# Reading a Minibinder Interface on DNA Polymerase III Subunit Delta'

The target is the DNA polymerase III subunit delta' from *Effusibacillus*, possibly one domain of it.

Target sequence: MESFSIQLLKQILTSGRLAHAYLFTGPDEMGMKAAALYFAKGIFCMAQNLERPCGQCSNCRRIENGNYPDLVVLEPDGPSIKIQQVREIQKSFALKAMEGNRKVYIITRADLMTVEAANALLKFLEEPSTPITAILLSNRKESMLPTIVSRCQFVPFFRMPVETIQQILQAEGISVGKAKLAASIRQTVDSAKQLTAYDRFAEIANLVIQLTEEIHLKRGNPLFLIQDKIIKPDWSPEDVETFLDCLAWWYRDLLLAKLDITDGLVYENQHTRIQSQAALYDSEHLAQMVEVVLLAKKRLQSQANRQLMLERMVLQLQGEF

Starting minibinder, the first template: SETLSSKPPLGGNEEWEAFQKEAEYLEDPEDLDDAEWFVRSYEGDYPELVEKALKIIERQRRR

Folding the sequences together gives this model.
């Protein structure tokens, strides 16, 4: 079953009538970025008699690999998206506008544009000489300039209840444990389905269990485990973020178990291990461990050295606060 | 205006049915506000479908 937002994007692609600007809003920044890339692939897809995007043509593959020159993904530079970043897009597309090709921008965290950057974008979007489509992503629509919002076609990405996502995944044959974890990490059916189909997802979930046992039951060498399982294989930033999400839910389950709140644990199939580890600490320590993992996730986004960041996290979880 | 934003038509029953199905699960006030904003952007084009969708959103708000 596809979400409304994806069905809307498919309708837009089928009609061929592209707006100058779209505003994707919702809580799931990773899911919205994936949907924006899906939409961009559909715009540039070379298929004529197949559903777009086809996933097989050179344009689809280049977009997947980040190698398509008519697609630019813009992200915050520190705390904001600054006017210079918008001007760099303008310069890049002025050079390519002589070719007459459509250009697509994906602007993540568009709510973080400065007033100057937003006004520069508006002026650029009104250029009559270049077919341009901007896809603005925000989880805080109320913080955006009304003049930007008024120019966009709105594409809402709704949060769906975890139980609903889980039930849909299970109806499609996905195991209870895998479905519950994916539903807890992703806030839409489509993004949760993608996660359950991802080859490394089971490996990530198993690593969480192994790591926490090495840390809290003092079995083996948790720093070596991080080196061997994450650093040596050079996991992508997305895989590390998924691992940290899974790890954060583990510690949240420990805290809930300590407080005798066991209905709705994410790792309900690991109840014995959760009870064992939770018994070792009071609730204040378990809450601090959740905070340690959440801080590590935030540091991943700031381009910290991933090995040192993960090693610091492990030491903090071992009691090095 | 909405016409100047090049809004695509929502003519298919599948898209409106998908919206209604998801709207019946909405609980968060922010999601309900976003759903209403979206639906009202189509008031001029699909008044009967918009009215039906707004009734679902209002029902969810009353929960």
């Amino acid at each position: 079953m596809e979400s409304f937002s994806i069905q809307l994007l498919k309708q837009i692609l089928t009609s061929g009538r592209l707006a100058h600007a779209y505003l994707f809003t919702g809580p799931d920044e990773m899911g919205m970025k994936a949907a924006a890339l899906y939409f961009a692939k559909g715009i540039f897809c070379m298929a004529q008699n197949l559903e777009r995007p086809c996933g097989q043509c050179s344009n689809c593959r280049r977009i997947e690999n980040g190698n398509y020159p008519d697609l630019v993904v813009l992200e915050p530079d520190g705390p904001s998206i600054k006017i210079q970043q918008v001007r760099e897009i303008q310069k890049s597309f002025a050079l390519k506008a002589m070719e007459g090709n459509r250009k697509v921008y994906i602007i993540t965290r568009a709510d973080l544009m400065t007033v100057e950057a937003a006004n520069a974008l508006l002026k650029f979007l009104e250029e009559p000489s270049t077919p341009i489509t901007a896809i603005l992503l925000s989880n805080r629509k109320e913080s955006m300039l009304p003049t930007i919002v008024s120019r966009c076609q709105f594409v809402p990405f709704f949060r769906m209840p975890v139980e609903t996502i889980q039930q849909i995944l299970q109806a499609e044959g996905i195991s209870v444990g895998k479905a519950k974890l994916a539903a807890s990490i992703r806030q839409t059916v489509d993004s949760a389905k993608q996660l359950t189909a991802y080859d490394r997802f089971a490996e990530i979930a198993n690593l969480v269990i192994q790591l926490t046992e090495e840390i809290h039951l003092k079995r083996g060498n948790p720093l070596f485990l991080i080196q061997d399982k994450i650093i040596k294989p050079d996991w992508s930033p997305e895989d590390v973020e998924t691992f940290l999400d899974c790890l954060a839910w583990w510690y949240r389950d420990l805290l809930l178990a300590k407080l005798d709140i066991t209905d709705g644990l994410v790792y309900e199939n690991q109840h014995t291990r959760i009870q064992s580890q939770a018994a070792l600490y009071d609730s204040e320590h378990l809450a601090q461990m959740v905070e340690v993992v959440l801080l590590a996730k935030k540091r991943l986004q700031s381009q910290a050295n991933r090995q040192l960041m993960l090693e610091r996290m492990v030491l903090q979880l071992q009691g090095e606060f | 205006s909405e016409t100047l934003s090049s809004k695509p038509p929502l003519g298919g029953n599948e898209e409106w049915e998908a919206f209604q199905k998801e709207a019946e699960y909405l609980e968060d006030p922010e999601d309900l506000d976003d759903a209403e904003w979206f639906v009202r952007s189509y008031e001029g084009d699909y008044p009967e479908l918009v009215e039906k969708a707004l009734k679902i959103i209002e029902r969810q708000r009353r929960r």

Every structure and every binding effect below is computed, not measured, and any of them could be wrong.

## Helix 1 and helix 2 across the target's phenylalanines

The first variant carries E15→A + Y25→L + L26→H, two swaps on helix 1 and one in the loop after it. Predicted outcome: a plain loss of affinity. The template therefore stays as it was, as it does after any variant that fails to improve on it. In the template, E15 lies against the target's Q11, Y25 covers M160, P161 and T164, and L26 rests on F158. The variant's modelled pose is too uncertain to show what replaces these contacts. One plausible factor is that histidine, being more polar than leucine, suits F158 less well.

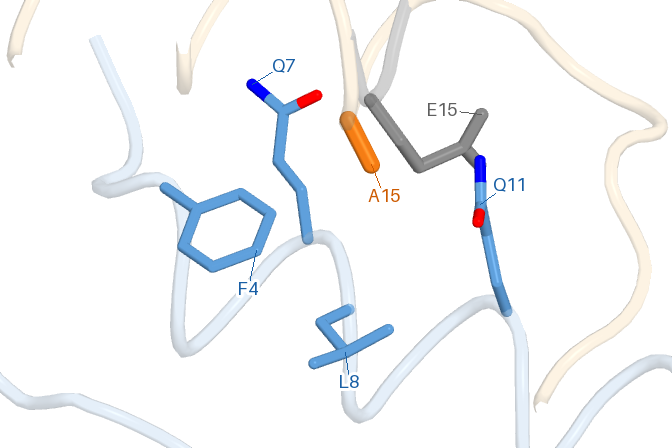
E15→A in close-up, with the old side chain gray, the new one orange and the target's F4, Q7, L8 and Q11 blue. Throughout, dashed lines are the polar contacts of just the one model drawn; the discussion ignores those that don't recur across predictions.

The next variant carries K7→R + A35→M, one swap in the N-terminal loop and one on helix 2. Binding affinity following this pair turns out lower in the prediction, by a plain margin. K7 only grazes the target's Q153, while A35 sits directly on F158. The new pose can't be trusted in detail, but methionine is much larger than alanine, so crowding against F158 is a reasonable suspicion.

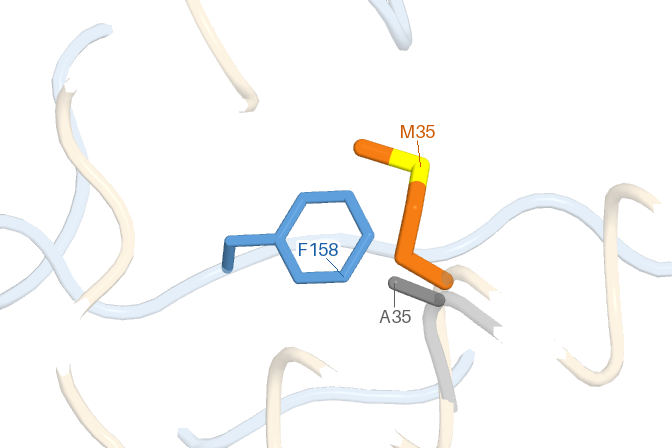
A35→M beside the target's F158.

Now Y25→E + W37→Y, with one swap on each helix. Binding with this pair improves greatly, according to the model, and both swaps enter the template. E25 still touches the target's M160 and P161 and adds a hydrogen bond to T164. Y37 keeps W37's contacts with V149 and F154 and also reaches K141. Nearby, E15 now touches Q7, E30 forms a salt bridge with R140, and D34 trades its salt bridge with K141 for a hydrogen bond to T25. The new polar contacts probably help, but the two swaps can't be credited separately.

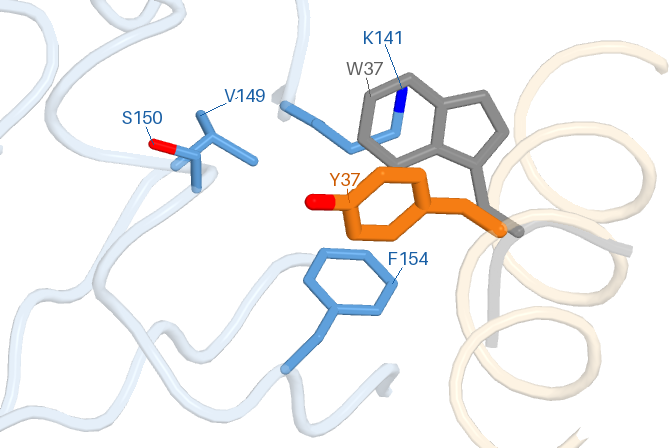
W37→Y with the target's K141, V149, S150 and F154.

## The charged edge at R159 and the start of helix 1

The following variant combines L4→D + K7→Y in the N-terminal loop with D31→N on helix 2. The binder with these three swaps should bind the target far less avidly than the template, by prediction. L4 and K7 make only marginal contacts, with the target's A19 and with R17 and Q153. D31 does more: it packs on F158 and R159, hydrogen-bonds to the backbone of R159 and forms a salt bridge with that arginine. Asparagine has no charge to offer R159, which may explain part of the loss. No dependable pose is available to check this.

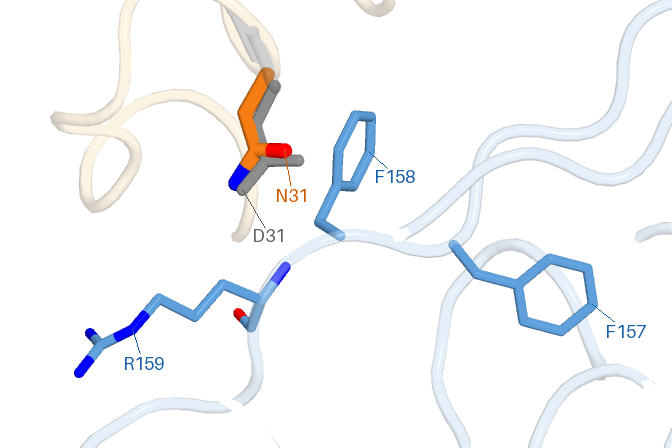
D31→N near the target's F157, F158 and R159.

Next comes E15→I + K21→R, both on helix 1. The complex formed by the target and this variant is likely tighter than with the template, by a plain margin, so both swaps are carried forward. E15 touches the target's Q7 and Q11; I15 keeps both and adds F4 and L8. A nonpolar side chain plausibly suits those two greasy neighbours better than a charged one. K21 has no steady contact, and R21 comes only marginally close to M1 and Q7.

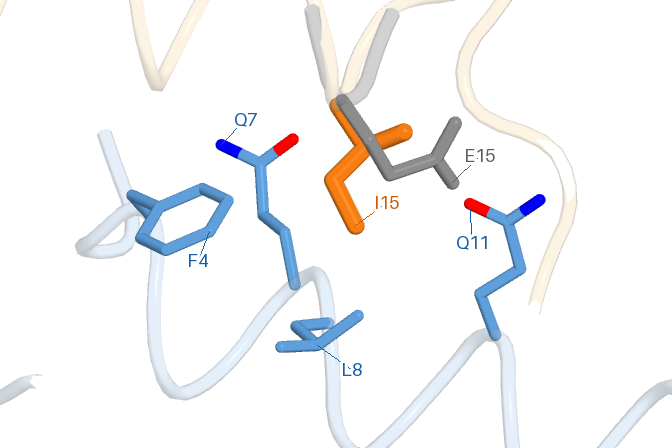
E15→I with the target's F4, Q7, L8 and Q11.

## Helix 2's aromatic pair

This variant tests A18→V on helix 1 with Y37→I + F38→I on helix 2. Predicted outcome: a large loss of affinity. V18 reaches the target's M1 and S3 as well as F4, yet helix 2 gives up much more. Y37 touches K141, V149 and F154, whereas I37 keeps only F154. F38 spans F4, L8, F154 and P156, whereas I38 keeps only F4. E30 also loses its salt bridge with R140 and ends up near E142, which carries the same charge. The likeliest reading is that isoleucine can't cover what the broad aromatic rings cover.

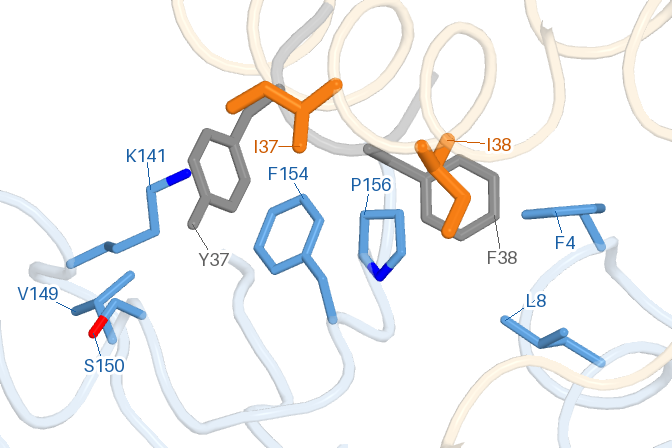
Y37→I and F38→I with the target's F4, L8, K141, V149, S150, F154 and P156.

Helix 2 is tested again with F38→A, joined by E27→Q in the loop between the helices. Binding affinity following these swaps turns out much lower in the model. Position 27 has no steady target contact before or after. A38 still touches the target's F154 and P156 but no longer reaches F4 or L8, presumably because alanine is too small. R21 gains a hydrogen bond to the backbone of E2, and E22 gains contact with F158, but neither makes up the difference. The contacts point to position 38, although the swaps were made together.

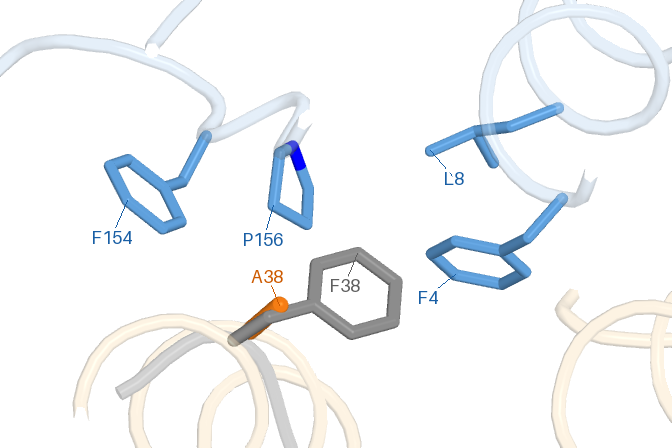
F38→A with the target's F4, L8, F154 and P156.

## Helix 1 over F4 and F158

Here E14→A + F19→W on helix 1 are combined with L26→R in the loop after it. Binding with these three swaps worsens greatly, as predicted, and the whole pose shifts. Residue 14 stays marginal, near the target's Q7. W19 keeps F19's contact with F4 but loses F158. L26 also rests on F158, while R26 instead touches P161 and hydrogen-bonds to the backbone of R159. E25 loses both P161 and its bond to T164. Replacing a nonpolar side chain with a charged one beside F158 may contribute, but the shift blurs any single cause.

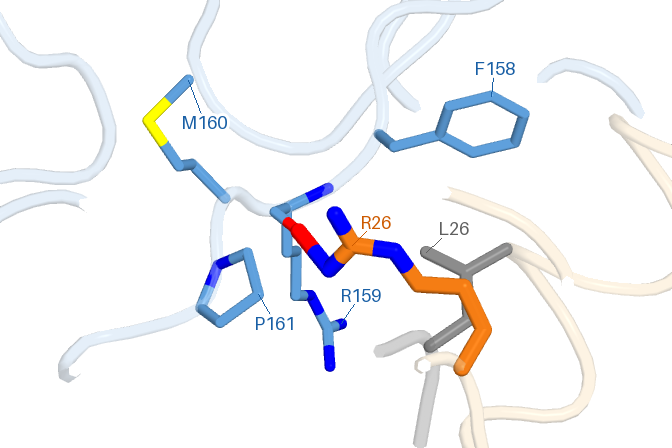
L26→R with the target's F158, R159, M160 and P161.

The next variant carries L10→M in the N-terminal loop and F19→L + E22→D on helix 1. The binder with these swaps should bind the target more avidly than the template, by a plain predicted margin, and all three are carried forward. M10 settles on the target's F4, where L10 had no steady contact. L19 keeps F4 but gives up F158. D22 keeps E22's hydrogen bond to the backbone of F4 while losing S3 and M160. In the loop, P9 now packs on Q11 and I12, and the backbone of G11 hydrogen-bonds to Q11. The added loop contacts may outweigh the losses, though the model can't say which swap matters most.

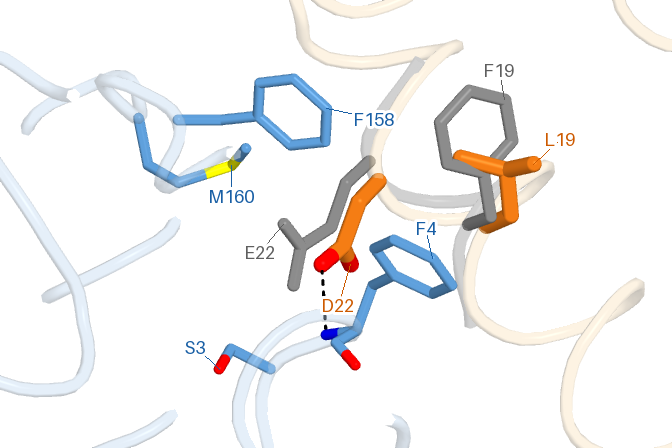
F19→L and E22→D with the target's S3, F4, F158 and M160.

## The loops on either side of helix 1

This variant places G11→D + G12→S in the N-terminal loop and D28→Y in the loop between the helices. The complex with these swaps is likely much looser than with the template. G11 offers its backbone to the target's Q11, G12 has no steady contact, and D28 forms a salt bridge with R159. Tyrosine can't supply the negative charge that pairs with R159, a probable cost. The variant has no reliable pose of its own to confirm it.

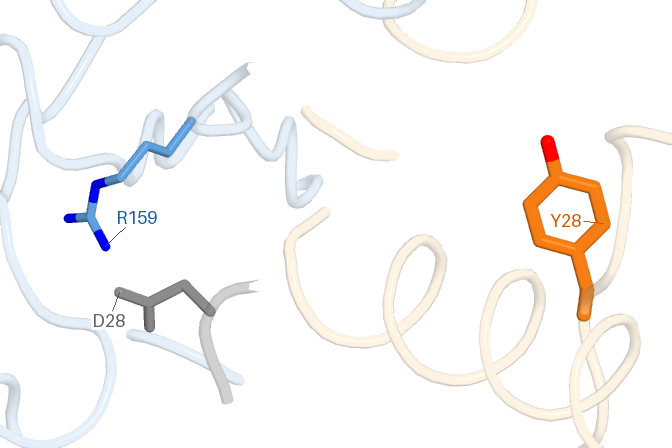
D28→Y laid onto the template's pose, near the target's R159.

P9→R in the N-terminal loop comes next, together with A35→G on helix 2. Predicted outcome: a large loss of affinity. P9 packs on the target's Q11 and I12 and bonds to Q11 through its backbone. R9 loses all of this and ends near R17, where two positive charges would tend to repel. G35 only grazes F158, which A35 covers, and E25 loses T164. Either site could be responsible.

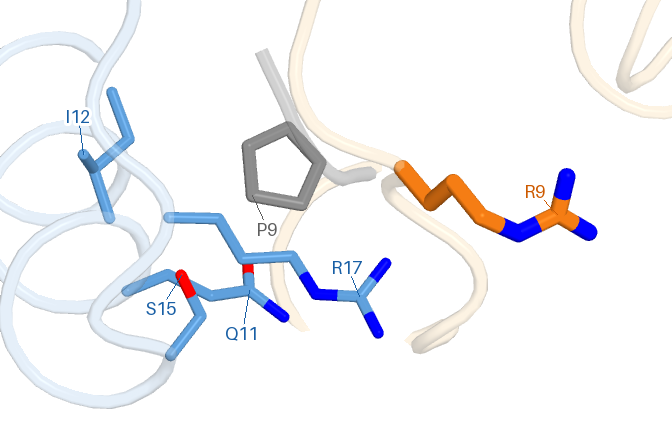
P9→R with the target's Q11, I12, S15 and R17.

Now D28→Y returns, this time with S6→N in the N-terminal loop. Binding affinity following this pair turns out much lower in the prediction. S6 hydrogen-bonds to the target's Q153, and D28 again stands to lose its salt bridge with R159. As in the earlier D28→Y variant, the missing negative charge is a likely contributor, and again the pose is too uncertain to read.

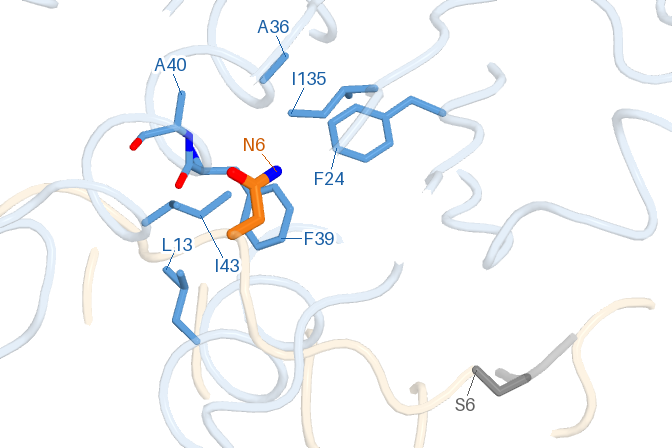
S6→N laid onto the template's pose, with the target's L13, F24, A36, F39, A40, I43 and I135.

The following variant carries L4→Y in the N-terminal loop and L19→E on helix 1. Binding with this pair is predicted to worsen greatly. L4 touches the target's H20, and L19 packs on F4. A charged glutamate is a poor match for a phenylalanine, which may account for some of the loss. Without a trustworthy pose, the part played by Y4 stays open.

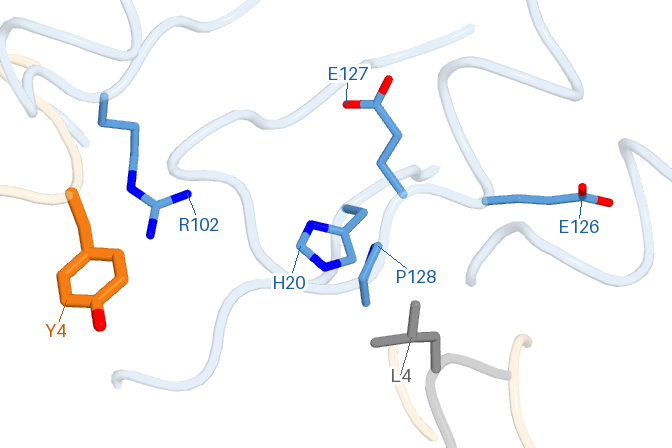
L4→Y laid onto the template's pose, with the target's H20, R102, E126, E127 and P128.

S6→N appears once more, now with G12→S, both in the N-terminal loop. The binder with this pair should bind the target about as avidly as the template, by prediction, and neither swap is carried forward. N6 trades S6's bond to Q153 for one to the backbone of S150. S12 gains a hydrogen bond to Q11 as G11's backbone loses its own, and K7's backbone picks up Q153. One polar contact seems to stand in for another. Since S6→N is tolerated here, D28→Y becomes the stronger suspect in the variant that paired them.

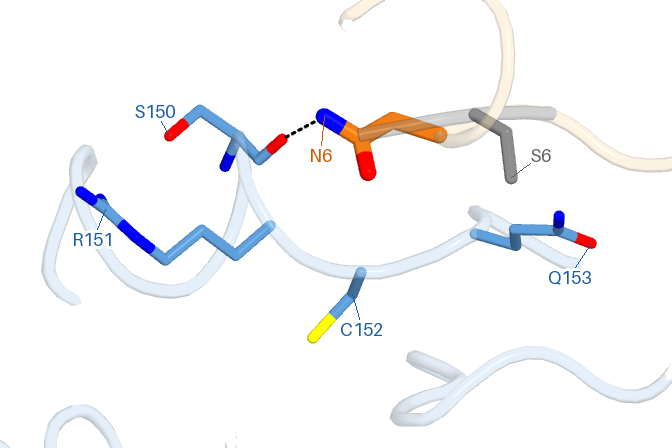
S6→N with the target's S150, R151, C152 and Q153.

## Helix 1's flanks and the shared pocket

A18→L on helix 1 is tried with D28→E in the loop after it. The complex with this pair is likely much looser than with the template. L18 keeps the target's F4 and adds Q7, but M10 loses F4, and P9 no longer packs on Q11 or I12. E28 still touches R159 without the salt bridge. The charge is unchanged, so the longer side chain may simply fit less well.

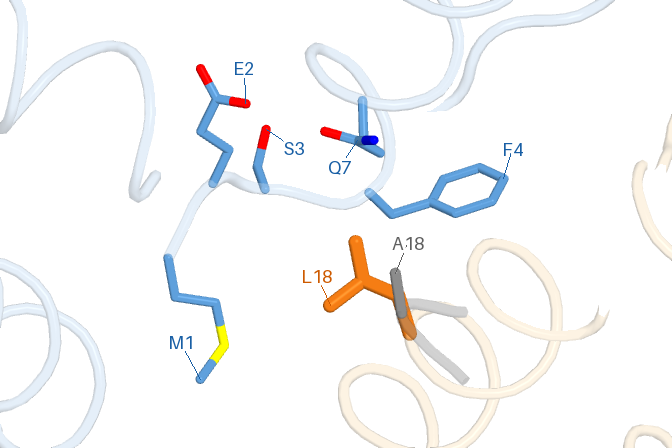
A18→L with the target's M1, E2, S3, F4 and Q7.

The next variant carries P8→Y in the N-terminal loop and L19→W on helix 1. Predicted outcome: a plain loss of affinity. P8 packs on the target's L8, I12 and Q153, while Y8 has no steady contact, and P9 loses Q11 and I12 as well. W19 still sits on F4. D22 gains F158 and Y37 regains V149, but D33 now lies near the like-charged E142. Tyrosine's bulk may be what unseats the loop.

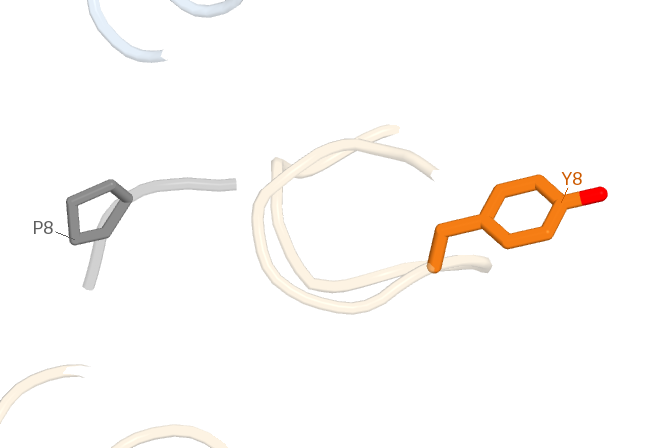
P8→Y with the old binder laid onto the new pose, where no target residue is close enough to be drawn.

Finally, R21→L on helix 1 is joined by F38→N on helix 2. Binding affinity following these swaps turns out much lower, the model predicts. R21 hydrogen-bonds to the backbone of the target's E2, which leucine's side chain can't do. F38 fills the space among F4, L8, F154 and P156, where a small polar asparagine is probably a poor substitute. The pose is unreliable, and the two effects can't be separated.

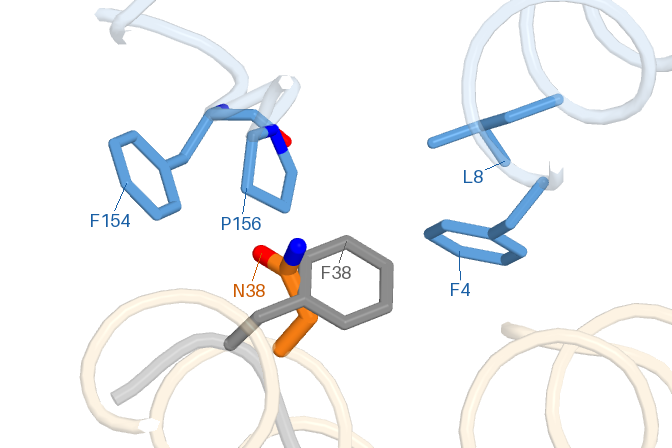
F38→N laid onto the template's pose, with the target's F4, L8, F154 and P156.

The overall best is the template formed by L10→M + F19→L + E22→D, on top of Y25→E + W37→Y and E15→I + K21→R. It is predicted to bind far better than the starting design.

Final design: SETLSSKPPMGGNEIWEALQRDAEELEDPEDLDDAEYFVRSYEGDYPELVEKALKIIERQRRR

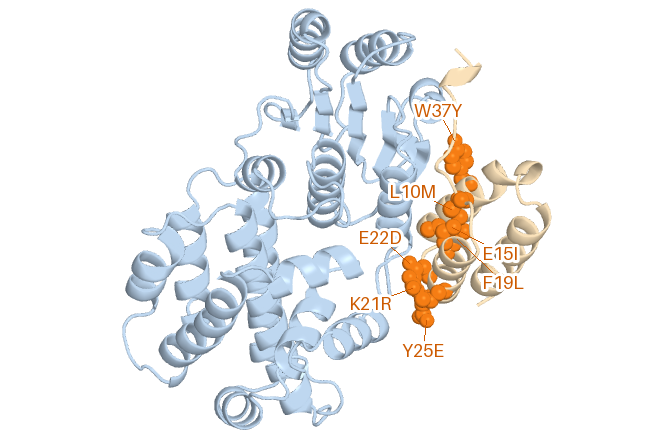
The whole final complex, with the target pale blue, the binder pale orange and the side chains that differ from the start shown as orange spheres.

## What this target wants from a binder

The predictions favor a nonpolar core around the target's F4, L8, F154 and P156. Binder position 38 is its clearest anchor: phenylalanine is kept, and isoleucine, alanine and asparagine all appear in much weaker variants. Position 37 favors tyrosine, and position 15 isoleucine. Position 19 works as leucine on F4; glutamate there is a risk. Alanine at 18 and 35 seems to suit the close fit against F4 and F158, since larger side chains at either site, or glycine at 35, come with losses.

Around that core, charge needs careful placement. Aspartates at 28 and 31 pair with the target's R159, and every variant that changes either one is predicted to be much weaker. Glutamate at 25 and 30 and aspartate at 34 suit T164, R140 and T25, while E142 is a reason not to crowd more negative charge nearby. Arginine at 21 can reach the backbone of E2.

In the N-terminal loop, prolines at 8 and 9 favor contact with L8, I12 and Q11, whereas position 6 tolerates serine or asparagine. Best avoided are bulky or charged replacements in that loop, polar ones at 38 and the loss of negative charge facing R159. Because every variant combined swaps, these single-position lessons remain inferences.